Interviewer: The target is a DUF2249 domain-containing protein from Pannonibacter: MTVPQFETIPAIDVCGLPCVIRRALVCETFDALQPGGFFDLVNDRDPSPLKAQFAQRSVAGFTWDILESGPQIWRVRIGRP

The starting antibody Fv, numbered sequentially along each chain, is: VH: QVQLQESGPGLVKPSETLSLTCTVSGFSLGAYRFHWVRQAPGKGLEWLGVIVYKIYRKYNTPFTSRLTISVDTSKNQFSLKLSSVTAADTAVYYCARKKGIESVHWGQGTLVTVSS VL: EIVLTQSPDFQSVTPKEKVTITCRASQSVRNRFHWYQQKPDQSPKLLIKHATELASGIPSRFSGSGSGTDFTLTINSLEAEDAATYYCQQNFNGTWTFGQGTKLEIK

Structure prediction before any mutation:
């Protein structure tokens, strides 16, 4: 049924934003997660460069599950172990 | 149940500053995109600008010198200030919120008349 | 700046007929393109998102097609309640642009 979908997986849409703002949003959203938490990133480009920049800051690691691979929208589930 | 409500004075004198506030109920102002759109009587929709992540602002080019969009996270409000108004700024003003790619919520609109 | 040009500006239509409204973007917006309906004294209401996806609660007589620069809104079998002004909208760069609007009236 539909009640859990109101509240379950937050998504952030970074399409059209400057790279520095995208990184800030992703980093702040990740840092607010509890262990075992996750969120979806919605991006208008291949997010591989953002993944690389994010990985350089993440000592404890993160998960990166590709849910959609373009060509219009990339969607990735980012999790905190 | 997300609700957005515009508020502010309905009448503003020429050359003064138009100030509007959009109050957002039922959620946090987190990582959302908050837009202002206006519509002059009998005319089409005109995008004014957006604020994202509290600090990133983008304004429609004709308004860059006169427009300020800001947010007050403690009150779940975002605001519009438009300076040096003329009769051409008479319009219904709408606030709108975009959360991710999934939804856009609009306020009901508030008419602002610029007149002496 | 991305300019959206709608056609026609105005159309008077008999109920049950098919209505087609077009919108052309001055440069590609890929599928970051949407259609809105607005009735008098109401806020805009999202009809079609991402060029082709029906928004929640919108009747199936509405459909959208196109990508890139040329987009079409179709109303199959117009209902009296569809009398409204229709706007195309793009959000390709996180900014919004609206077309000038197409007013539909019932004959």
């Amino acid at each position: 049924m539909t009640v859990p979908q109101f509240e379950t997986i937050p998504a952030i849409d970074v399409c059209g934003l400057p790279c520095v703002i995208r990184r800030a949003l992703v980093c702040e959203t990740f840092d607010a997660l509890q262990p075992g938490g996750f969120f979806d990133l919605v991006n208008d480009r291949d997010p591989s460069p953002l993944k690389a920049q994010f990985a350089q800051r993440s000592v404890a690691g993160f998960t990166w599950d590709i849910l959609e691979s373009g060509p219009q929208i990339w969607r990735v589930r980012i999790g905190r172990p | 149940q997300v609700q957005l409500q515009e508020s502010g004075p309905g009448l503003v004198k020429p050359s003064e500053t138009l100030s509007l506030t959009c109050t957002v109920s039922g959620f946090s102002l987190g990582a959302y995109r908050f837009h202002w759109v206006r519509q002059a009587p009998g005319k089409g929709l005109e995008w004014l600008g957006v604020i994202v992540y509290k600090i990133y602002r983008k304004y429609n080019t004709p308004f860059t010198s006169r427009l300020t969009i800001s947010v007050d996270t403690s009150k779940n409000q975002f605001s519009l200030k438009l300076s040096s108004v003329t009769a051409a700024d008479t319009a219904v003003y709408y606030c709108a919120r975009k959360k991710g790619i999934e939804s856009v919520h609009w306020g009901q609109g508030t008419l602002v008349t610029v007149s002496s | 700046e991305i300019v959206l040009t709608q056609s026609p500006d105005f159309q008077s239509v008999t109920p049950k007929e098919k209505v087609t409204i077009t919108c052309r973007a001055s440069q590609s917006v890929r599928n970051r393109f949407h259609w809105y309906q607005q009735k008098p004294d109401q806020s805009p209401k999202l009809l079609i998102k991402h060029a082709t996806e029906l928004a929640s609660g919108i009747p199936s007589r509405f459909s959208g097609s196109g990508s890139g620069t040329d987009f079409t809104l179709t109303i199959n079998s117009l209902e009296a309640e569809d009398a409204a002004t229709y706007y195309c909208q793009q959000n390709f760069n996180g900014t919004w642009t609206f077309g000038q609007g197409t007013k539909l009236e019932i004959k």

All structures and binding outcomes here are computed predictions, not measurements.

What happens with VL N31A+N93H, where the asparagines graze target Gln72 and Gly16, respectively?

Designer: The pair is predicted to be neutral, so the starting design remains the reference. Both replacements stay just as peripheral.

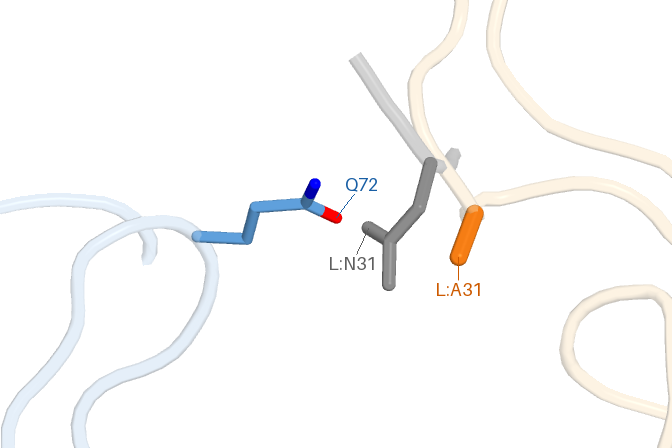
VL N31A beside target Gln72, with the old side chain gray, the new one orange and the target blue. These views use one predicted model apiece and draw its polar contacts as dashes; the text follows the consensus of the predictions, so the two can differ.

Interviewer: And VL N31F+R32K? Asn31 brushes target Gln72, while Arg32 salt-bridges target Asp13 and rests against Cys15.

Designer: This variant ranks about the same, leaving the reference unchanged. Lysine preserves the positive charge and both contacts. Phenylalanine meets target Gln72 and Ile73 without evident benefit.

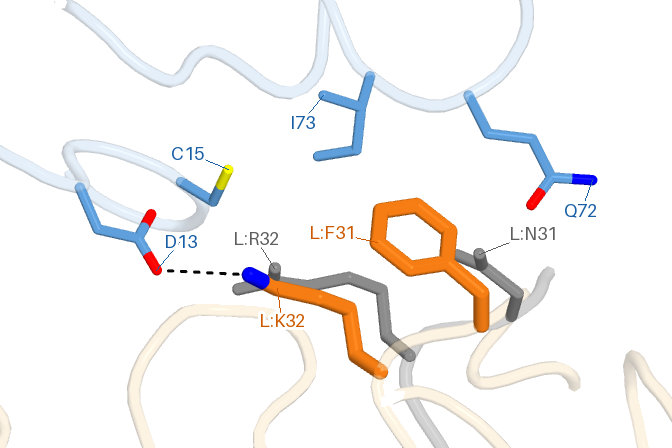
VL N31F+R32K with target Asp13, Cys15, Gln72 and Ile73.

Interviewer: Next is VH R33N+K99D with VL G94S. Arg33 salt-bridges target Asp13, hydrogen-bonds to the Asp13 and Cys15 backbones and contacts Leu17. Lys99 has no steady partner, and Gly94 skims target Cys15 and Gly16.

Designer: It ranks far better and becomes the reference. The contacts don't explain why: all three new residues touch only lightly, and VH Ile101 loses its packing against target Asp13 and Val42.

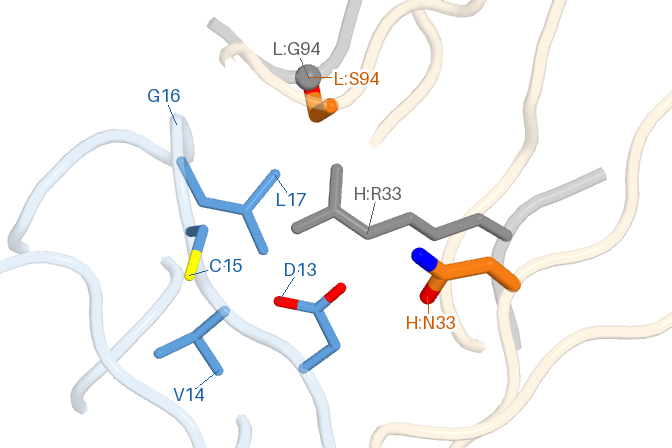
VH R33N and VL G94S with target Asp13 through Leu17.

Interviewer: What about VH Y32H+Y53S? Tyr32 lies against target Pro10, and Tyr53 against target Leu25 and Glu28.

Designer: The swaps are predicted to be harmless, but aren't kept. Both smaller residues make only glancing contact. The pose shifts and VH Asn33 gains a hydrogen bond to the target's Asp13 backbone, perhaps compensating.

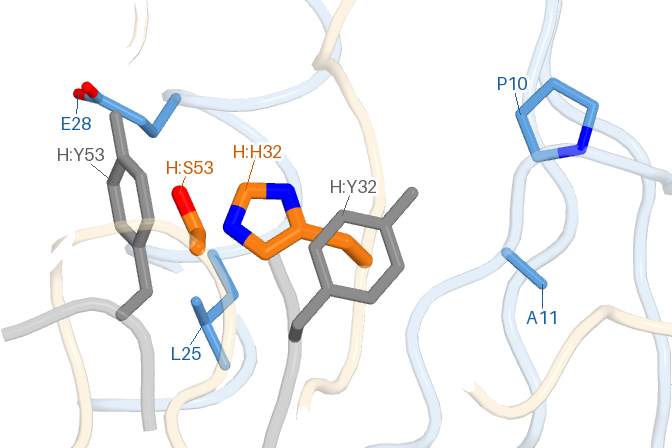
VH Y32H+Y53S with target Pro10, Ala11, Leu25 and Glu28.

Interviewer: And VH V52I+G100T? Val52 grazes target Leu17 and Leu25, while Gly100, in CDR-H3, shares a backbone hydrogen bond with target Ala11.

Designer: This is predicted to bind more tightly and becomes the reference. In a shifted pose, isoleucine packs against target Ile12 and Leu25. Threonine contacts target Phe6 and Ile9 and hydrogen-bonds to Asp40 and Arg75. Its methyl and hydroxyl plausibly suit that mixed surface, though either swap could be responsible.

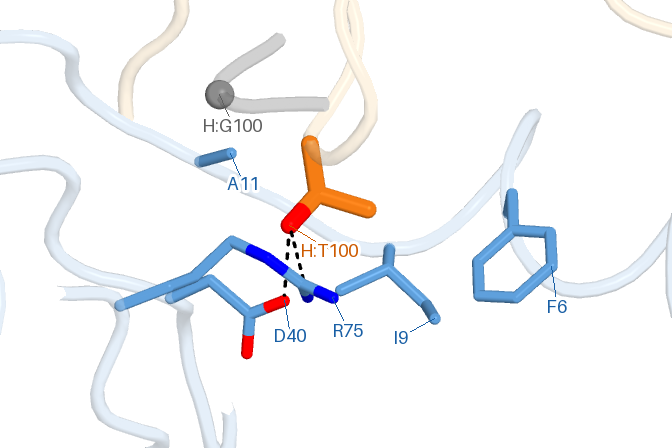
VH G100T, with the old binder laid onto the new pose, near target Phe6, Ile9, Ala11, Asp40 and Arg75.

Interviewer: How does VH G26L+K98V fare? Gly26 brushes target Thr8, and Lys98 salt-bridges target Asp13.

Designer: It ranks worse. Leucine finds no steady partner, and valine only skims target Ala11. Losing the charge pair is a likely cause.

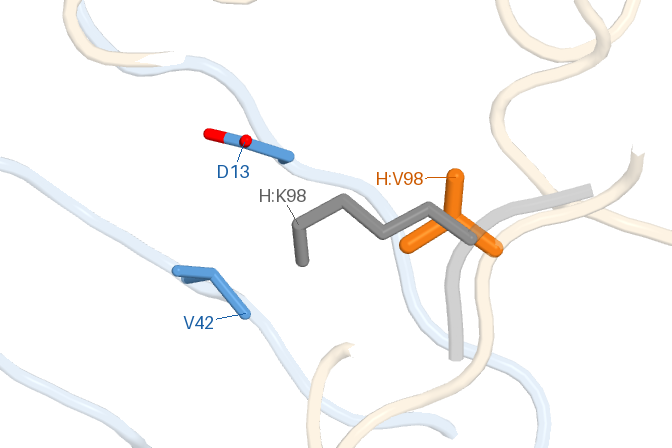
VH K98V with target Asp13 and Val42.

Interviewer: Then comes VH A31L+I101V. Ala31 shares a backbone hydrogen bond with target Ala11, and Ile101 rests on target Phe6.

Designer: The pair is predicted to be strongly deleterious. Leucine reaches target Pro10 and Thr29 but loses the backbone bond, while valine only grazes target Arg75. Extra bulk in CDR-H1 may disturb its pairing with the target strand.

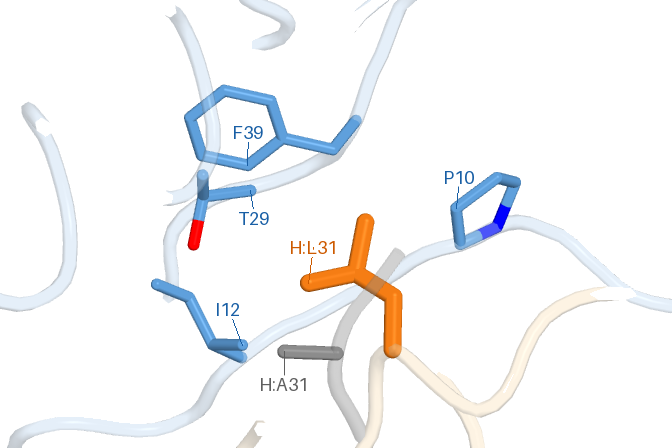
VH A31L with target Pro10, Ile12, Thr29 and Phe39.

Interviewer: What of VH I101V with VL N31T? Here Ile101 contacts target Phe6, and Asn31 lies against target Gln72.

Designer: This variant outperforms the reference in silico and replaces it. Valine retains the Phe6 contact, threonine hydrogen-bonds to Gln72, and VH Ala31 gains packing against target Ala11 and Phe39. Since valine is accommodated here, VH A31L looks the likelier culprit in the previous variant.

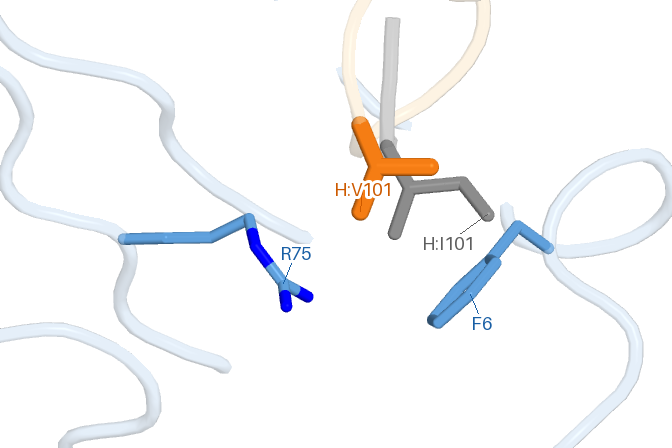
VH I101V with target Phe6 and Arg75.

Interviewer: And VH R97Y+D99R+V101D, in CDR-H3? Arg97 hydrogen-bonds to the target backbone at Glu7 and Ile9, and the other two contact target Phe6.

Designer: It ranks far worse. Tyrosine meets target Pro10 and arginine meets target Thr8 and Ile9, while aspartate hardly engages. These contacts probably cannot replace the backbone bonds and the packing around Phe6.

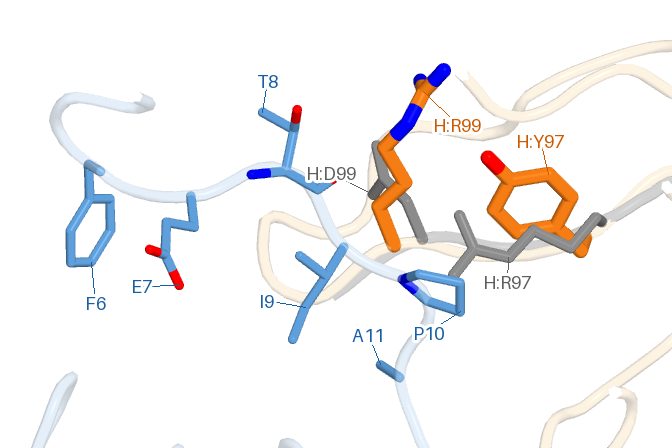
VH R97Y+D99R with target Phe6 through Ala11.

Interviewer: Next is VH S28G with VL N93P. Ser28 skims target Pro10, and Asn93 sits against target Gly16.

Designer: Predicted binding is much weaker. Glycine loses contact, proline still meets Gly16, and VH Tyr32 loses its backbone bond to target Ala11. Glycine loosens a backbone and proline constrains it, so either might alter loop shape.

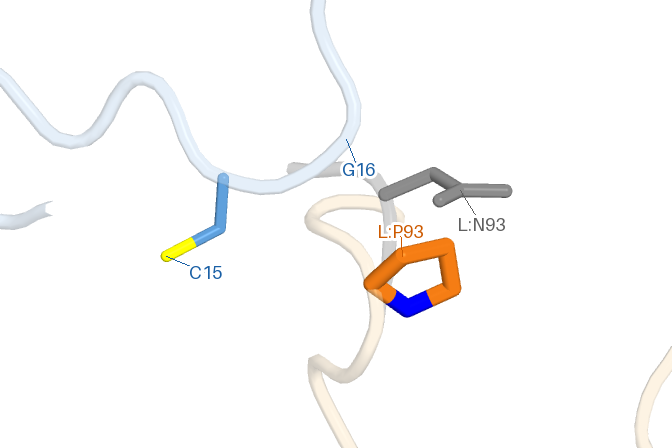
VL N93P with target Cys15 and Gly16.

Interviewer: What about VL R30S+T31Q+S94D? Arg30 grazes target Asp44 and Gln72, Thr31 hydrogen-bonds to that glutamine, and Ser94 bonds to the target backbone at Asp13 and Cys15.

Designer: Together they are predicted to be very harmful. Those hydrogen bonds disappear, leaving serine and glutamine brushing target Gln72 and aspartate against target Leu17. A negative charge may also be unwelcome near Asp13.

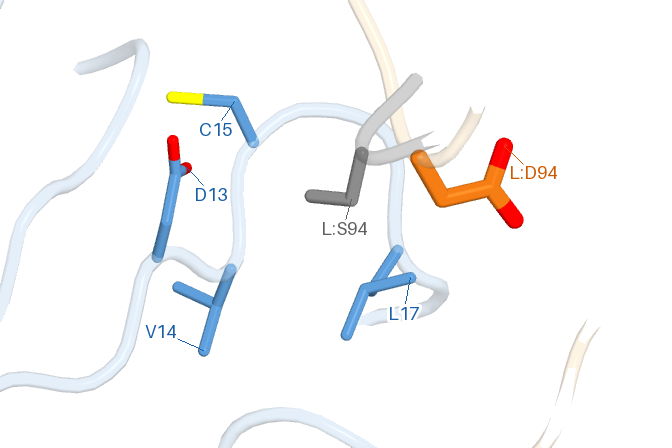
VL S94D with target Asp13, Val14, Cys15 and Leu17.

Interviewer: And VH G26T+T100E with VL S94N? Gly26 skims target Thr8, Thr100 engages target Phe6, Ile9, Asp40 and Arg75, and Ser94 bonds to target Asp13 and Cys15.

Designer: It underperforms badly in silico. The pose shifts, VH Thr26 has no steady contact, and glutamate packs only against target Ala11. Asparagine keeps bonds to both partners but loses the backbone-to-backbone one with Cys15. Glutamate may be too long and too acidic for the site beside Asp40.

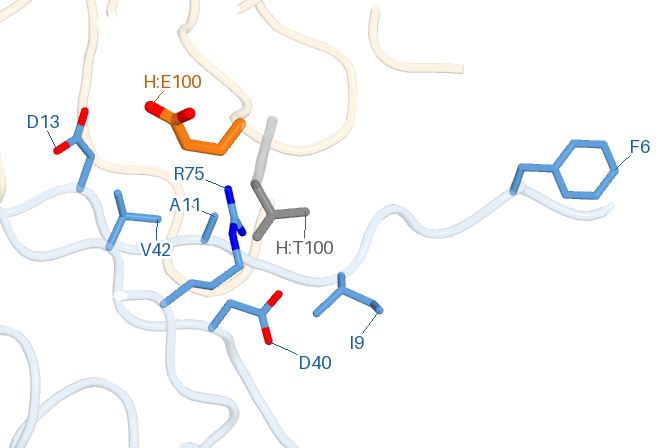
VH T100E with target Phe6, Ile9, Ala11, Asp40 and Arg75.

Interviewer: How about VH I55M+K98N? Ile55 lies on the target helix at Ala24, Leu25 and Glu28, and Lys98 pairs with target Asp13.

Designer: This ranks far worse. Methionine keeps the helix contacts, while asparagine trades the salt bridge for a bond to the target's Ala11 backbone. Both variants lacking VH Lys98 fall behind, suggesting its charge matters, though neither isolates it.

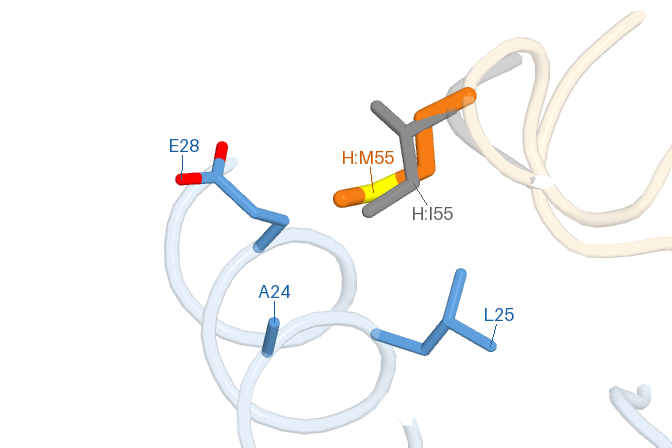
VH I55M with target Ala24, Leu25 and Glu28.

Interviewer: And VH I55L with VL N93L, where the old residues touch that same helix patch and target Gly16, respectively?

Designer: The variant is predicted to bind more weakly. VH Leu55 loses target Ala24, VL Leu93 keeps Gly16, and VH Ala31 loses target Phe39. Leucine's different branching may fit the helix less well, but either swap could contribute.

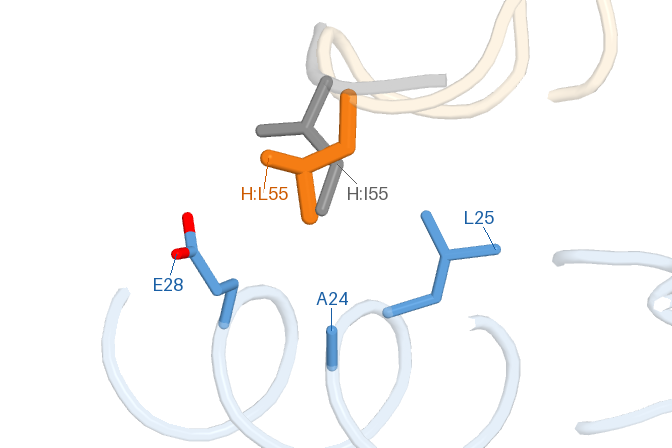
VH I55L with target Ala24, Leu25 and Glu28.

Interviewer: What happens with VH G26Y+Y56Q and VL N93Y? Gly26 brushes target Thr8, Tyr56 covers target Leu17, Ile21 and Leu25, and Asn93 meets target Gly16.

Designer: It ranks far worse. The complex cannot be modelled reliably, so the new contacts are unknown. Removing an aromatic ring from a hydrophobic patch is one possible cause.

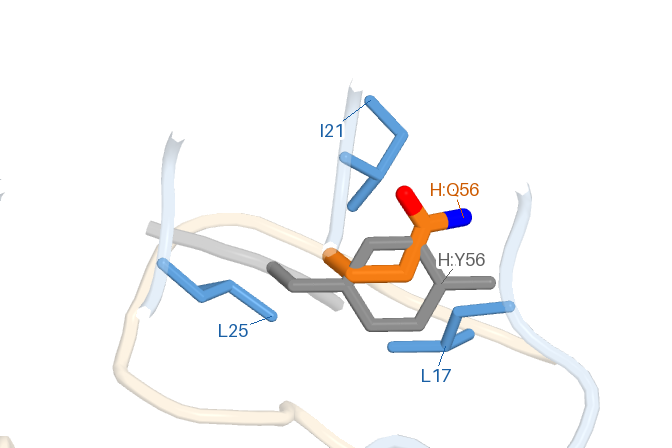
VH Y56Q with target Leu17, Ile21 and Leu25.

Interviewer: And VH S28I+A31Y with VL S94M? Ser28 grazes target Pro10. Ala31 nestles against target Pro10, Ala11 and Phe39, with a backbone bond to Ala11. Ser94 bonds to target Asp13 and Cys15.

Designer: These swaps are predicted to be highly deleterious. No trustworthy pose emerges, so crowding by three larger side chains is only a guess.

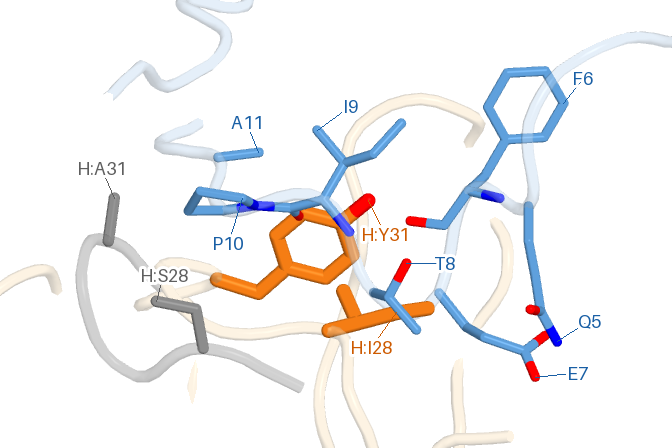
VH S28I+A31Y, laid onto the earlier design's pose, with target Gln5 through Ala11.

Interviewer: Which design comes out best overall?

Designer: The one carrying VH R33N+V52I+K99D+G100T+I101V and VL N31T+G94S, which ranks far better than the start and has a confidently predicted interface: VH: QVQLQESGPGLVKPSETLSLTCTVSGFSLGAYNFHWVRQAPGKGLEWLGVIIYKIYRKYNTPFTSRLTISVDTSKNQFSLKLSSVTAADTAVYYCARKDTVESVHWGQGTLVTVSS VL: EIVLTQSPDFQSVTPKEKVTITCRASQSVRTRFHWYQQKPDQSPKLLIKHATELASGIPSRFSGSGSGTDFTLTINSLEAEDAATYYCQQNFNSTWTFGQGTKLEIK

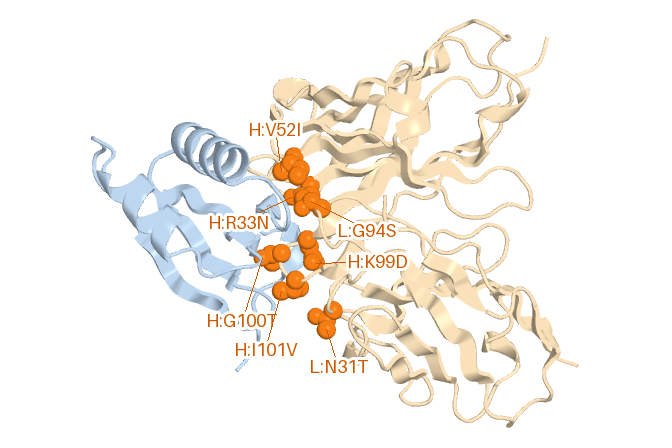
The final complex, with the target pale blue, the binder pale orange and side chains differing from the start as orange spheres.

Interviewer: What does this target want from a binder?

Designer: The predictions favor positive charges beside target Asp13, from VH Lys98 and VL Arg32, where lysine also appears tolerated. They favor hydrophobic cover around target Leu25 from VH Ile52, Ile55 and Tyr56, and a compact, hydroxyl-bearing VH Thr100 between target Phe6, Asp40 and Arg75. Exposed target backbone takes hydrogen bonds from VH Arg97, VH residues 31 to 33 and VL Ser94, while VL Thr31 bonds to target Gln72.

Because the swaps come in groups, individual roles remain inferences. Still, the predictions argue against bulk at VH 31, acidic residues at VH 100, VH 101 or VL 94, and removing the positive side chains at VH 97 and 98.